Nanobody mutants against a fungal acyl-CoA-binding protein

The target, an acyl-CoA-binding protein from Dothideomycetes: MTTSFQKAATDVKNLNSQPSNDELLELYGLYKIANGENIENADKPGMFDLKGKAKYNQWQKFVSEGVTKADAEKKYVELVGSLKQKYGFKG

The starting nanobody: QVQLVESGGGLVQAEGSLRLSCLVSGDTFSDDDIGWYRQAPGKQREFVARIRLEVYIEYADSVRGRFTISKDNSKKTLYLQMGSLQPEDTAVYYCRLDKDGAYWGQGTQVTVSS

Co-folded model of the target and the binder:
């Protein structure tokens, strides 16, 4: 499913409007798992790093839900599909 | 400690191209929002382009289609490929990283002659 995932990763950059911060965080969490990154190897955010905490918490949420690499790729493609419908797509 | 060093600025003729680099040192880079701003003499610093959360790229309308932002995580380097340059693109270009606060480089001068 790497080809569909790669297409979705390109397509999301061509939306007519920017997704919300929450939608970007969902994409981020799925992107990290789909790329095979291990959250146990990640630097933990600092105490007052609110943006870093949001990123880490979203990624951790998907990990704790048992989202596999293959699941993350599918969910990413599905999310991008919904964003294309919601925000419009240039290509 | 995070440090940003821009390079690649210079003098170029209108319709020319230039590639800017921003080397990030410190203990961060890949997951942080990172981008380019510019400031012409006598004007406020303005947004040019940014990569958000590794998943989204945003451009200012004035540069869309002419500029391309990219990065290389292994080299901790952000790039700005600038094409079809016009005199109004003349400015000091700054790299900005958003982590637990905003970090700025010292800037690199780009001058586009008519």
């Amino acid at each position: 499913m790497t080809t569909s995932f790669q297409k979705a990763a390109t397509d999301v950059k061509n939306l007519n409007s920017q997704p919300s911060n929450d939608e970007l965080l969902e994409l981020y969490g799925l992107y990290k798992i789909a790329n095979g990154e291990n959250i146990e190897n990640a630097d933990k955010p600092g105490m007052f790093d609110l943006k870093g905490k949001a990123k880490y918490n979203q990624w951790q949420k998907f990990v704790s839900e048992g989202v596999t690499k293959a699941d993350a790729e599918k969910k990413y493609v599905e999310l991008v599909g919904s964003l294309k419908q919601k925000y419009g797509f240039k290509g | 400690q995070v440090q940003l060093v821009e390079s690649g600025g210079g003098l170029v003729q209108a319709e020319g191209s230039l590639r800017l680099s921003c080397l990030v040192s410190g203990d961060t880079f890949s997951d942080d929002d990172i981008g380019w701003y510019r400031q012409a003499p006598g004007k406020q610093r303005e947004f040019v382009a940014r990569i958000r959360l590794e998943v989204y790229i945003e451009y200012a309308d004035s540069v869309r289609g002419r500029f391309t932002i990219s990065k290389d995580n292994s080299k901790k380097t952000l790039y700005l490929q600038m094409g079809s340059l016009q005199p109004e693109d003349t400015a000091v270009y700054y790299c900005r990283l958003d982590k637990d606060g905003a970090y700025w480089g010292q800037g690199t001068q780009v001058t586009v002659s008519s």

The site is mostly helical. The target's Val12, Leu24, Leu25, Leu27, Tyr28 and Tyr31 offer a nonpolar surface, bordered by Lys13, Lys32, Lys51 and Lys55 and by loops carrying Gln18, Pro19 and Asp49. The nanobody lays CDR2 across this surface, with CDR1 and CDR3 alongside. Numbering is sequential along each chain, not by an antibody scheme.

All structures and binding outcomes here are computed predictions, not measurements. Each mutant is compared with the baseline, the best design up to that point.

The first mutant changes aspartate 31 to glutamate and glutamate 54 to asparagine. Asp31 hydrogen bonds to the target's Tyr28, pairs with its Lys32 and reaches its Lys55 through a backbone hydrogen bond, while Glu54 rests against the target's Tyr31. Predicted affinity decreases sharply, and no reliable pose emerges. Lengthening one acid and neutralizing another may upset the fit beside these lysines, but the swaps cannot be judged separately.

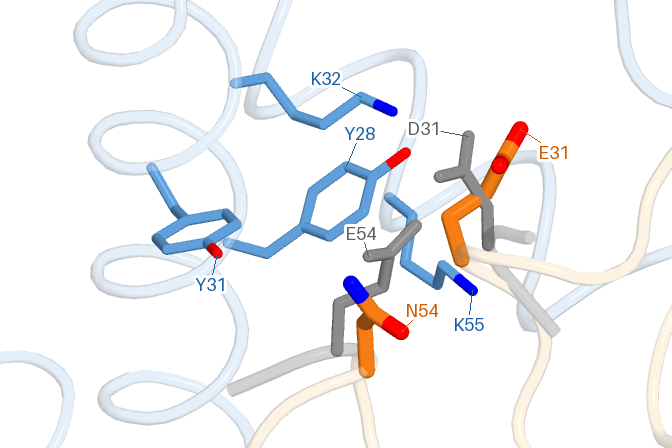
Aspartate 31 to glutamate and glutamate 54 to asparagine by the target's Tyr28, Tyr31, Lys32 and Lys55, with old side chains gray, new ones orange and target residues blue. Here and below, any dashes link polar atoms that lie close in one sampled model; the text follows the consensus of the predictions, so the two can differ.

Next, aspartate 32, which forms a salt bridge with the target's Lys55, goes to lysine. The modelled interaction gets much weaker, with no dependable placement of the nanobody. The likely reason is that a positive charge now faces another where there was an attractive pair.

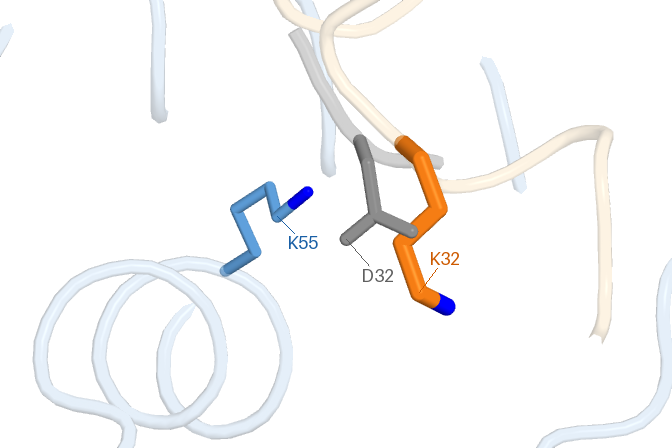
Aspartate 32 to lysine beside the target's Lys55.

Leucine 53 to aspartate comes with lysine 99 to tyrosine. Leu53 nestles among the target's Leu24, Leu25, Tyr28 and Lys55, and Lys99 in CDR3 pairs with its Asp49. Predicted affinity decreases steeply and the pose becomes uncertain. Burying a carboxylate among nonpolar groups is usually costly, as is giving up a salt bridge, so either swap could be responsible.

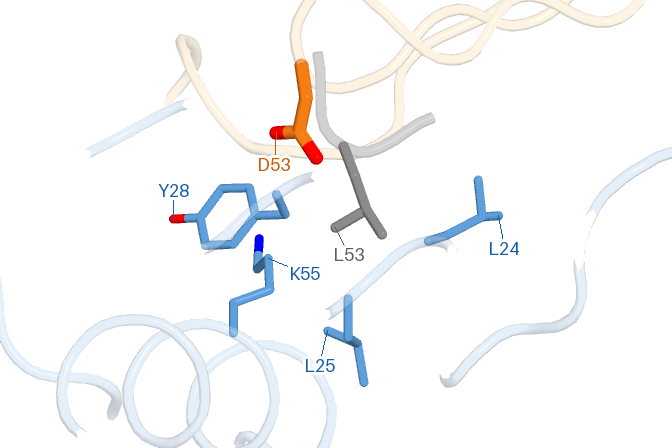
Leucine 53 to aspartate, overlaid on the baseline pose, among the target's Leu24, Leu25, Tyr28 and Lys55.

Phenylalanine 29 to aspartate alters a CDR1 residue with no lasting hold on the target. Predicted affinity is essentially unchanged, and the baseline stays. Asp29 makes no steady contact either, and the nearby Asp31 merely trades its backbone hydrogen bond to the target's Lys55 for a salt bridge.

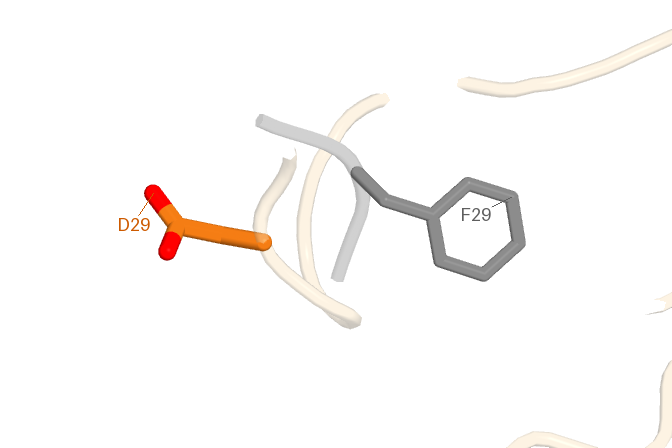
Phenylalanine 29 to aspartate, with no target residue near enough to draw.

Two isomer swaps follow, leucine 53 to isoleucine and isoleucine 57 to leucine. Leu53 sits by the target's Leu24, Leu25 and Tyr28, and Ile57 leans on its Lys13. The modelled interaction gets far weaker, leaving no trustworthy pose. Since size and polarity are preserved, the position of the branch probably matters at one or both sites.

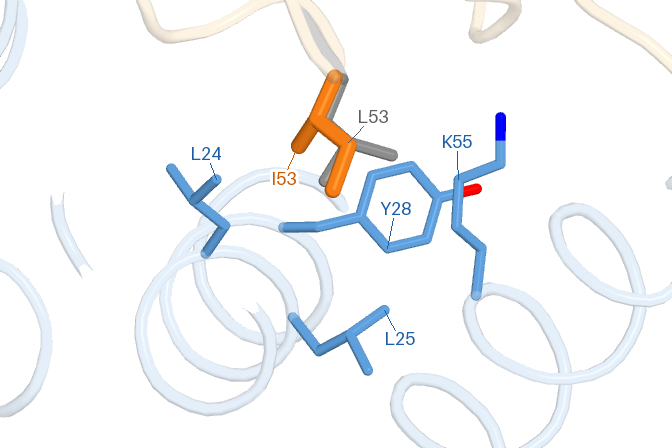
Leucine 53 to isoleucine among the target's Leu24, Leu25, Tyr28 and Lys55.

Aspartate 31 to serine is paired with aspartate 98 to valine. Asp31 engages the target's Tyr28, Lys32 and Lys55, whereas Asp98 only grazes its Lys51. There is a large decrease in predicted affinity, and the complex cannot be placed with confidence. Two negative charges disappear beside a lysine-rich surface, although Asp98 might also matter for the shape of CDR3.

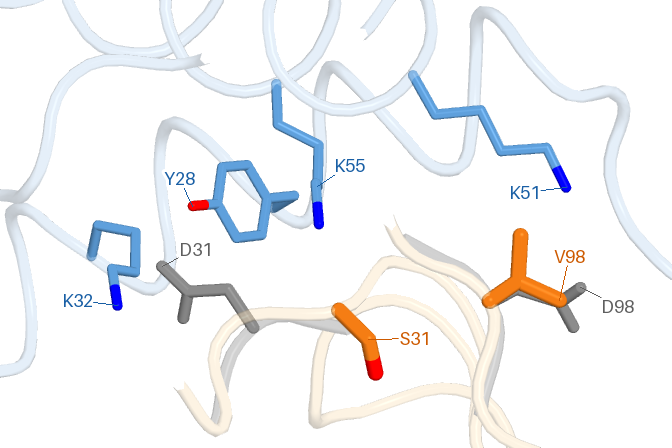
Aspartate 31 to serine and aspartate 98 to valine, overlaid on the baseline pose, near the target's Tyr28, Lys32, Lys51 and Lys55.

The next mutant takes serine 30 to glutamate and isoleucine 57 to tyrosine. Ser30 has no steady partner, and Ile57 lies against the target's Lys13. Predicted affinity decreases. Glu30 ends up near the target's Glu37, and while Tyr57 still touches Lys13, the neighboring Tyr56 loses its contact with the target's Val12 and Lys13. Charge repulsion and crowding by the new ring are both plausible.

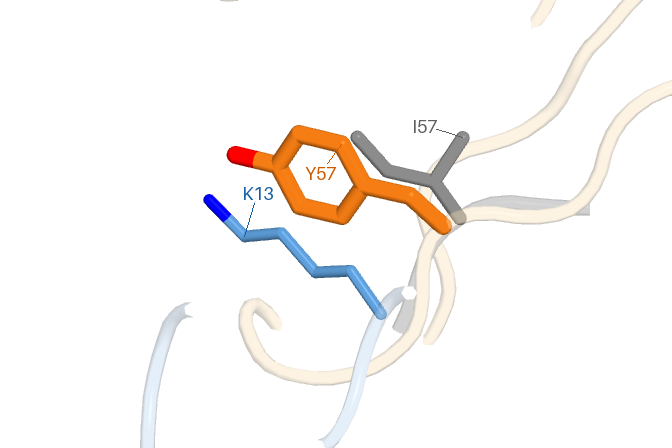
Isoleucine 57 to tyrosine beside the target's Lys13.

Isoleucine 57 to aspartate is combined with alanine 102 to proline. Ile57 offers the target's Lys13 only nonpolar contact, and Ala102 in CDR3 has no regular partner. The modelled interaction gets much stronger, and both swaps enter the baseline. Asp57 keeps the contact with Lys13 and adds a salt bridge, and the nanobody's Glu58 settles against the target's Gln18. The charge pair is the most visible explanation, but Pro102, though it makes no steady contact, could help by stiffening its loop.

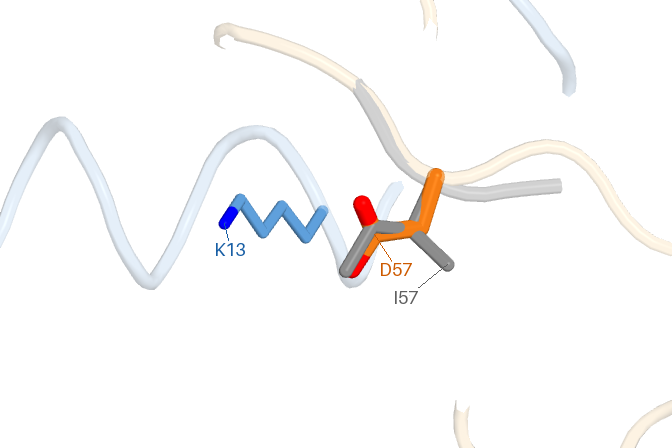
Isoleucine 57 to aspartate beside the target's Lys13.

Now aspartate 31 goes to glycine and leucine 53 to methionine. In this baseline Asp31 hydrogen bonds to the target's Tyr28 and pairs with its Lys32 and Lys55, while Leu53 contacts its Leu24, Leu25, Tyr28 and Lys55. Predicted affinity increases, and both swaps are carried forward. Met53 keeps the same neighbors, and Gly31 makes a backbone hydrogen bond to Lys55. The nanobody's Glu54 takes over the pairing with Lys32 and its Arg52 gains a hydrogen bond to the target's Gln18, though its Asp32 draws near the target's Asp49. The loops seem to reseat, making the Asp31 side chain dispensable here.

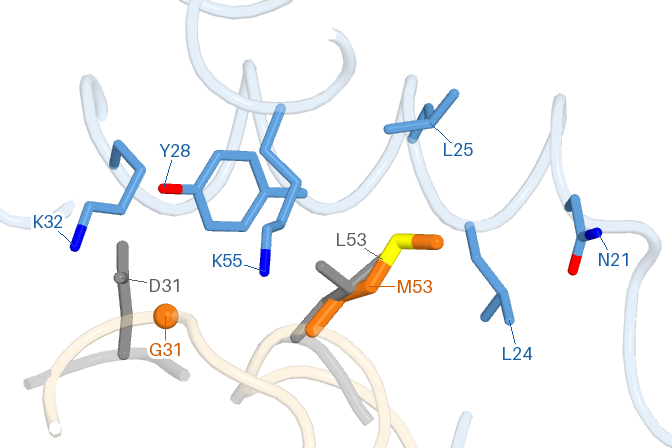
Leucine 53 to methionine and aspartate 31 to glycine near the target's Leu24, Leu25, Tyr28, Lys32 and Lys55.

Methionine 53 to leucine reverses just one of those swaps, at the residue lying among the target's Leu24, Leu25, Tyr28 and Lys55. The modelled interaction gets weaker, so methionine contributes in its own right, at least alongside Gly31. Leucine touches the same residues, so the contacts do not explain the difference. A flexible, unbranched chain may simply fit the space better.

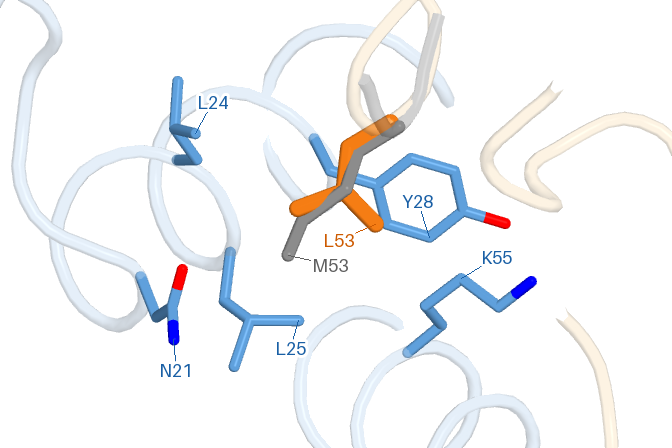
Methionine 53 to leucine among the target's Asn21, Leu24, Leu25, Tyr28 and Lys55.

Phenylalanine 29 to aspartate returns on the current baseline, where Phe29 still has no steady target contact. Predicted affinity increases, and Asp29 is kept. It only brushes the target's Tyr28, too little to explain the gain. Since the same swap was neutral earlier, its value depends on context, perhaps because it restores the negative charge that CDR1 lost with Asp31.

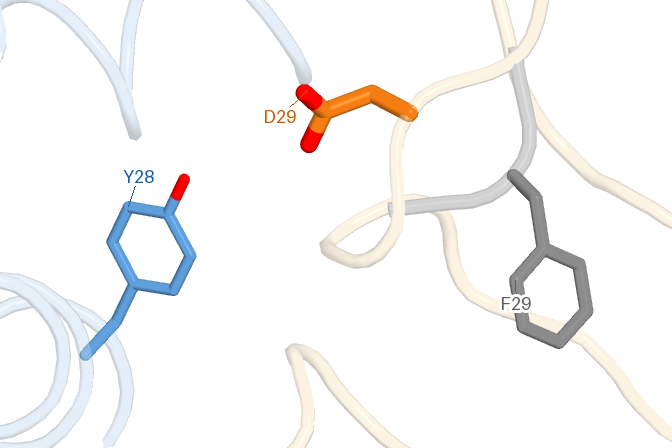
Phenylalanine 29 to aspartate near the target's Tyr28.

Aspartate 32 to tyrosine comes with arginine 52 to lysine. Asp32 pairs with the target's Lys55 while lying near its Asp49, and Arg52 hydrogen bonds to its Gln18 and Asn21 and touches its Leu24. The modelled interaction gets much weaker. Both new side chains only skim those surfaces. The nanobody's Asp33 picks up Lys55, but its Glu58 loses a hydrogen bond to Gln18 and its Lys99 parts from Asp49. The polar network appears to loosen broadly, and either swap could be the cause.

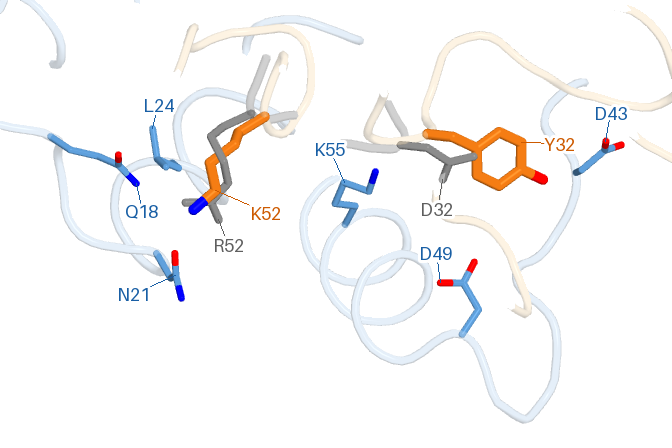
Arginine 52 to lysine and aspartate 32 to tyrosine near the target's Gln18, Asn21, Leu24, Asp49 and Lys55.

Valine 55 to threonine is tried with aspartate 98 to serine. Val55 fits against the target's Leu27 and Tyr31, and Asp98 is in marginal contact with its Lys51. Predicted affinity decreases greatly, and no convincing pose is found. Threonine has valine's shape but brings a hydroxyl to a nonpolar spot, which may be costly, as may the loss of the acid at 98.

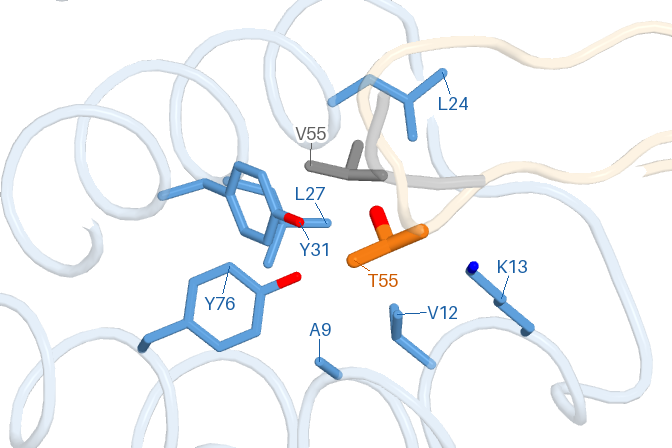
Valine 55 to threonine, overlaid on the baseline pose, near the target's Val12, Leu24, Leu27 and Tyr31.

Valine 55 to isoleucine and aspartate 57 to glutamate each add a carbon. Val55 contacts the target's Leu27 and Tyr31, and Asp57 pairs with its Lys13. The modelled interaction gets far weaker. Glu57 keeps the salt bridge, and Ile55 additionally reaches the target's Val12, Leu24 and Tyr28. However, the nanobody's Ser30 and Glu54 both let go of the target's Lys32, and its Tyr56 leaves Leu24. The added bulk probably pushes CDR2 out of its seat.

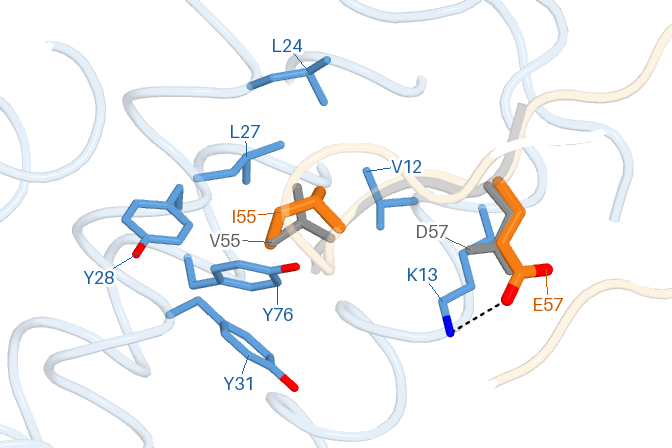
Valine 55 to isoleucine and aspartate 57 to glutamate near the target's Val12, Lys13, Leu24, Leu27, Tyr28 and Tyr31.

Arginine 52 to phenylalanine is a single swap at the residue that hydrogen bonds to the target's Gln18 and Asn21 and lies on its Leu24. Predicted affinity decreases sharply. The ring touches Leu24 and the target's Lys51 but cannot make those hydrogen bonds. In CDR1, Ser30 and Asp32 lose their target lysines, while Asp33 pairs with Lys51 and Lys55. Taken with the mutant containing Lys52, this suggests that the guanidinium group helps hold the interface in register.

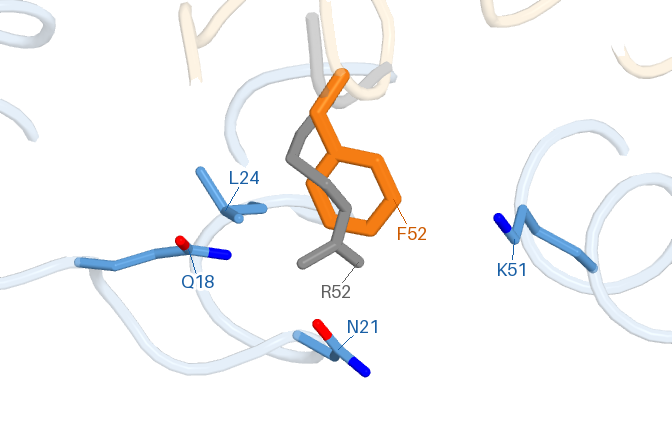
Arginine 52 to phenylalanine near the target's Gln18, Asn21, Leu24 and Lys51.

Aspartate 29 to serine accompanies tyrosine 56 to glycine. Asp29 is at the fringe of the target's Tyr28, while Tyr56 spreads across its Val12, Lys13, Gln18, Pro19 and Leu24. The modelled interaction gets much weaker and no longer has a reliable pose. Removing such a broadly engaged ring is the likelier cause, though it is not tested alone.

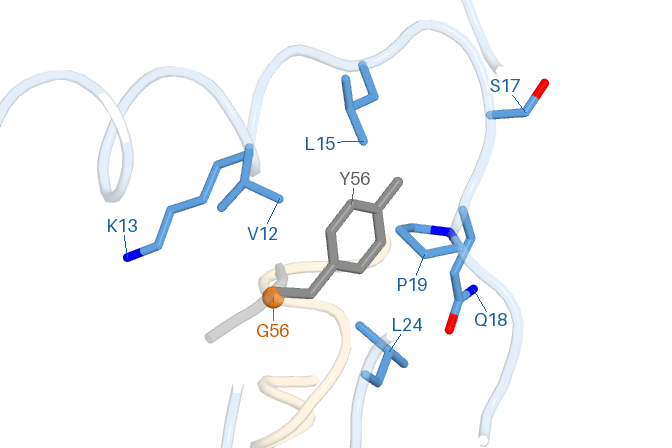
Tyrosine 56 to glycine, overlaid on the baseline pose, near the target's Val12, Lys13, Gln18, Pro19 and Leu24.

Serine 30 to asparagine is joined by aspartate 98 to lysine. Ser30 hydrogen bonds to the target's Lys32, and Asp98 lightly touches its Lys51. Predicted affinity decreases. Asn30 only grazes Lys32, Lys98 finds no steady partner, and the nanobody's Arg52 now lies close to Lys51. The lost hydrogen bond and the extra positive charge could both contribute.

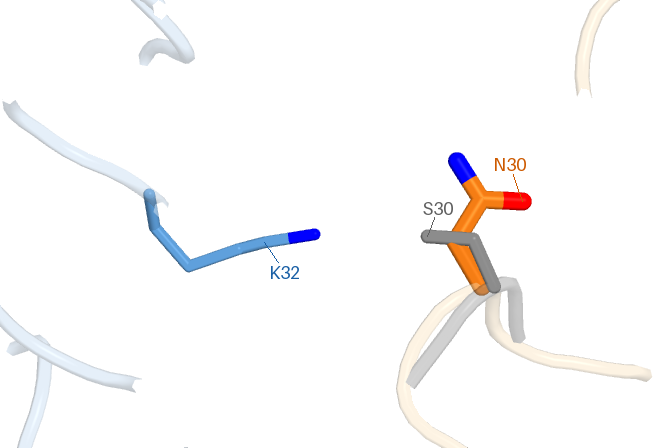
Serine 30 to asparagine beside the target's Lys32.

The best design overall therefore carries phenylalanine 29 to aspartate, aspartate 31 to glycine, leucine 53 to methionine, isoleucine 57 to aspartate and alanine 102 to proline. Its predicted affinity is far higher than that of the start, and its interface is modelled with confidence.

Its sequence is: QVQLVESGGGLVQAEGSLRLSCLVSGDTDSGDDIGWYRQAPGKQREFVARIRMEVYDEYADSVRGRFTISKDNSKKTLYLQMGSLQPEDTAVYYCRLDKDGPYWGQGTQVTVSS

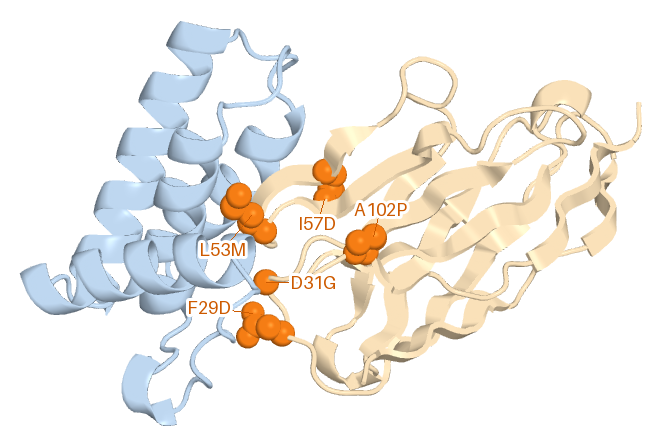
The final complex, with the target pale blue, the nanobody pale orange and the side chains that differ from the start as orange spheres.

The predictions favor a binder whose CDR2 fits the nonpolar surface closely: methionine at 53 against the target's Leu24, Leu25 and Tyr28, compact valine at 55 against its Leu27 and Tyr31, and tyrosine at 56 between its Val12 and Pro19. Around that core they favor arginine at 52 for the target's Gln18 and Asn21, and acids facing its lysines, with Asp57 at Lys13, Glu54 at Lys32 and Asp32 at Lys55. The binder's Ser30 adds a hydrogen bond to Lys32 and its Lys99 pairs with the target's Asp49, while Asp29 helps in the later background, which includes Gly31.

The clearest things to avoid are a positive charge at the binder's position 32 and a nonpolar ring in place of its Arg52. Less certainly, because the swaps came in pairs, the predictions disfavor polar groups at 53 or 55, extra bulk at 55 or 57, removal of the ring at 56 and replacement of Asp98.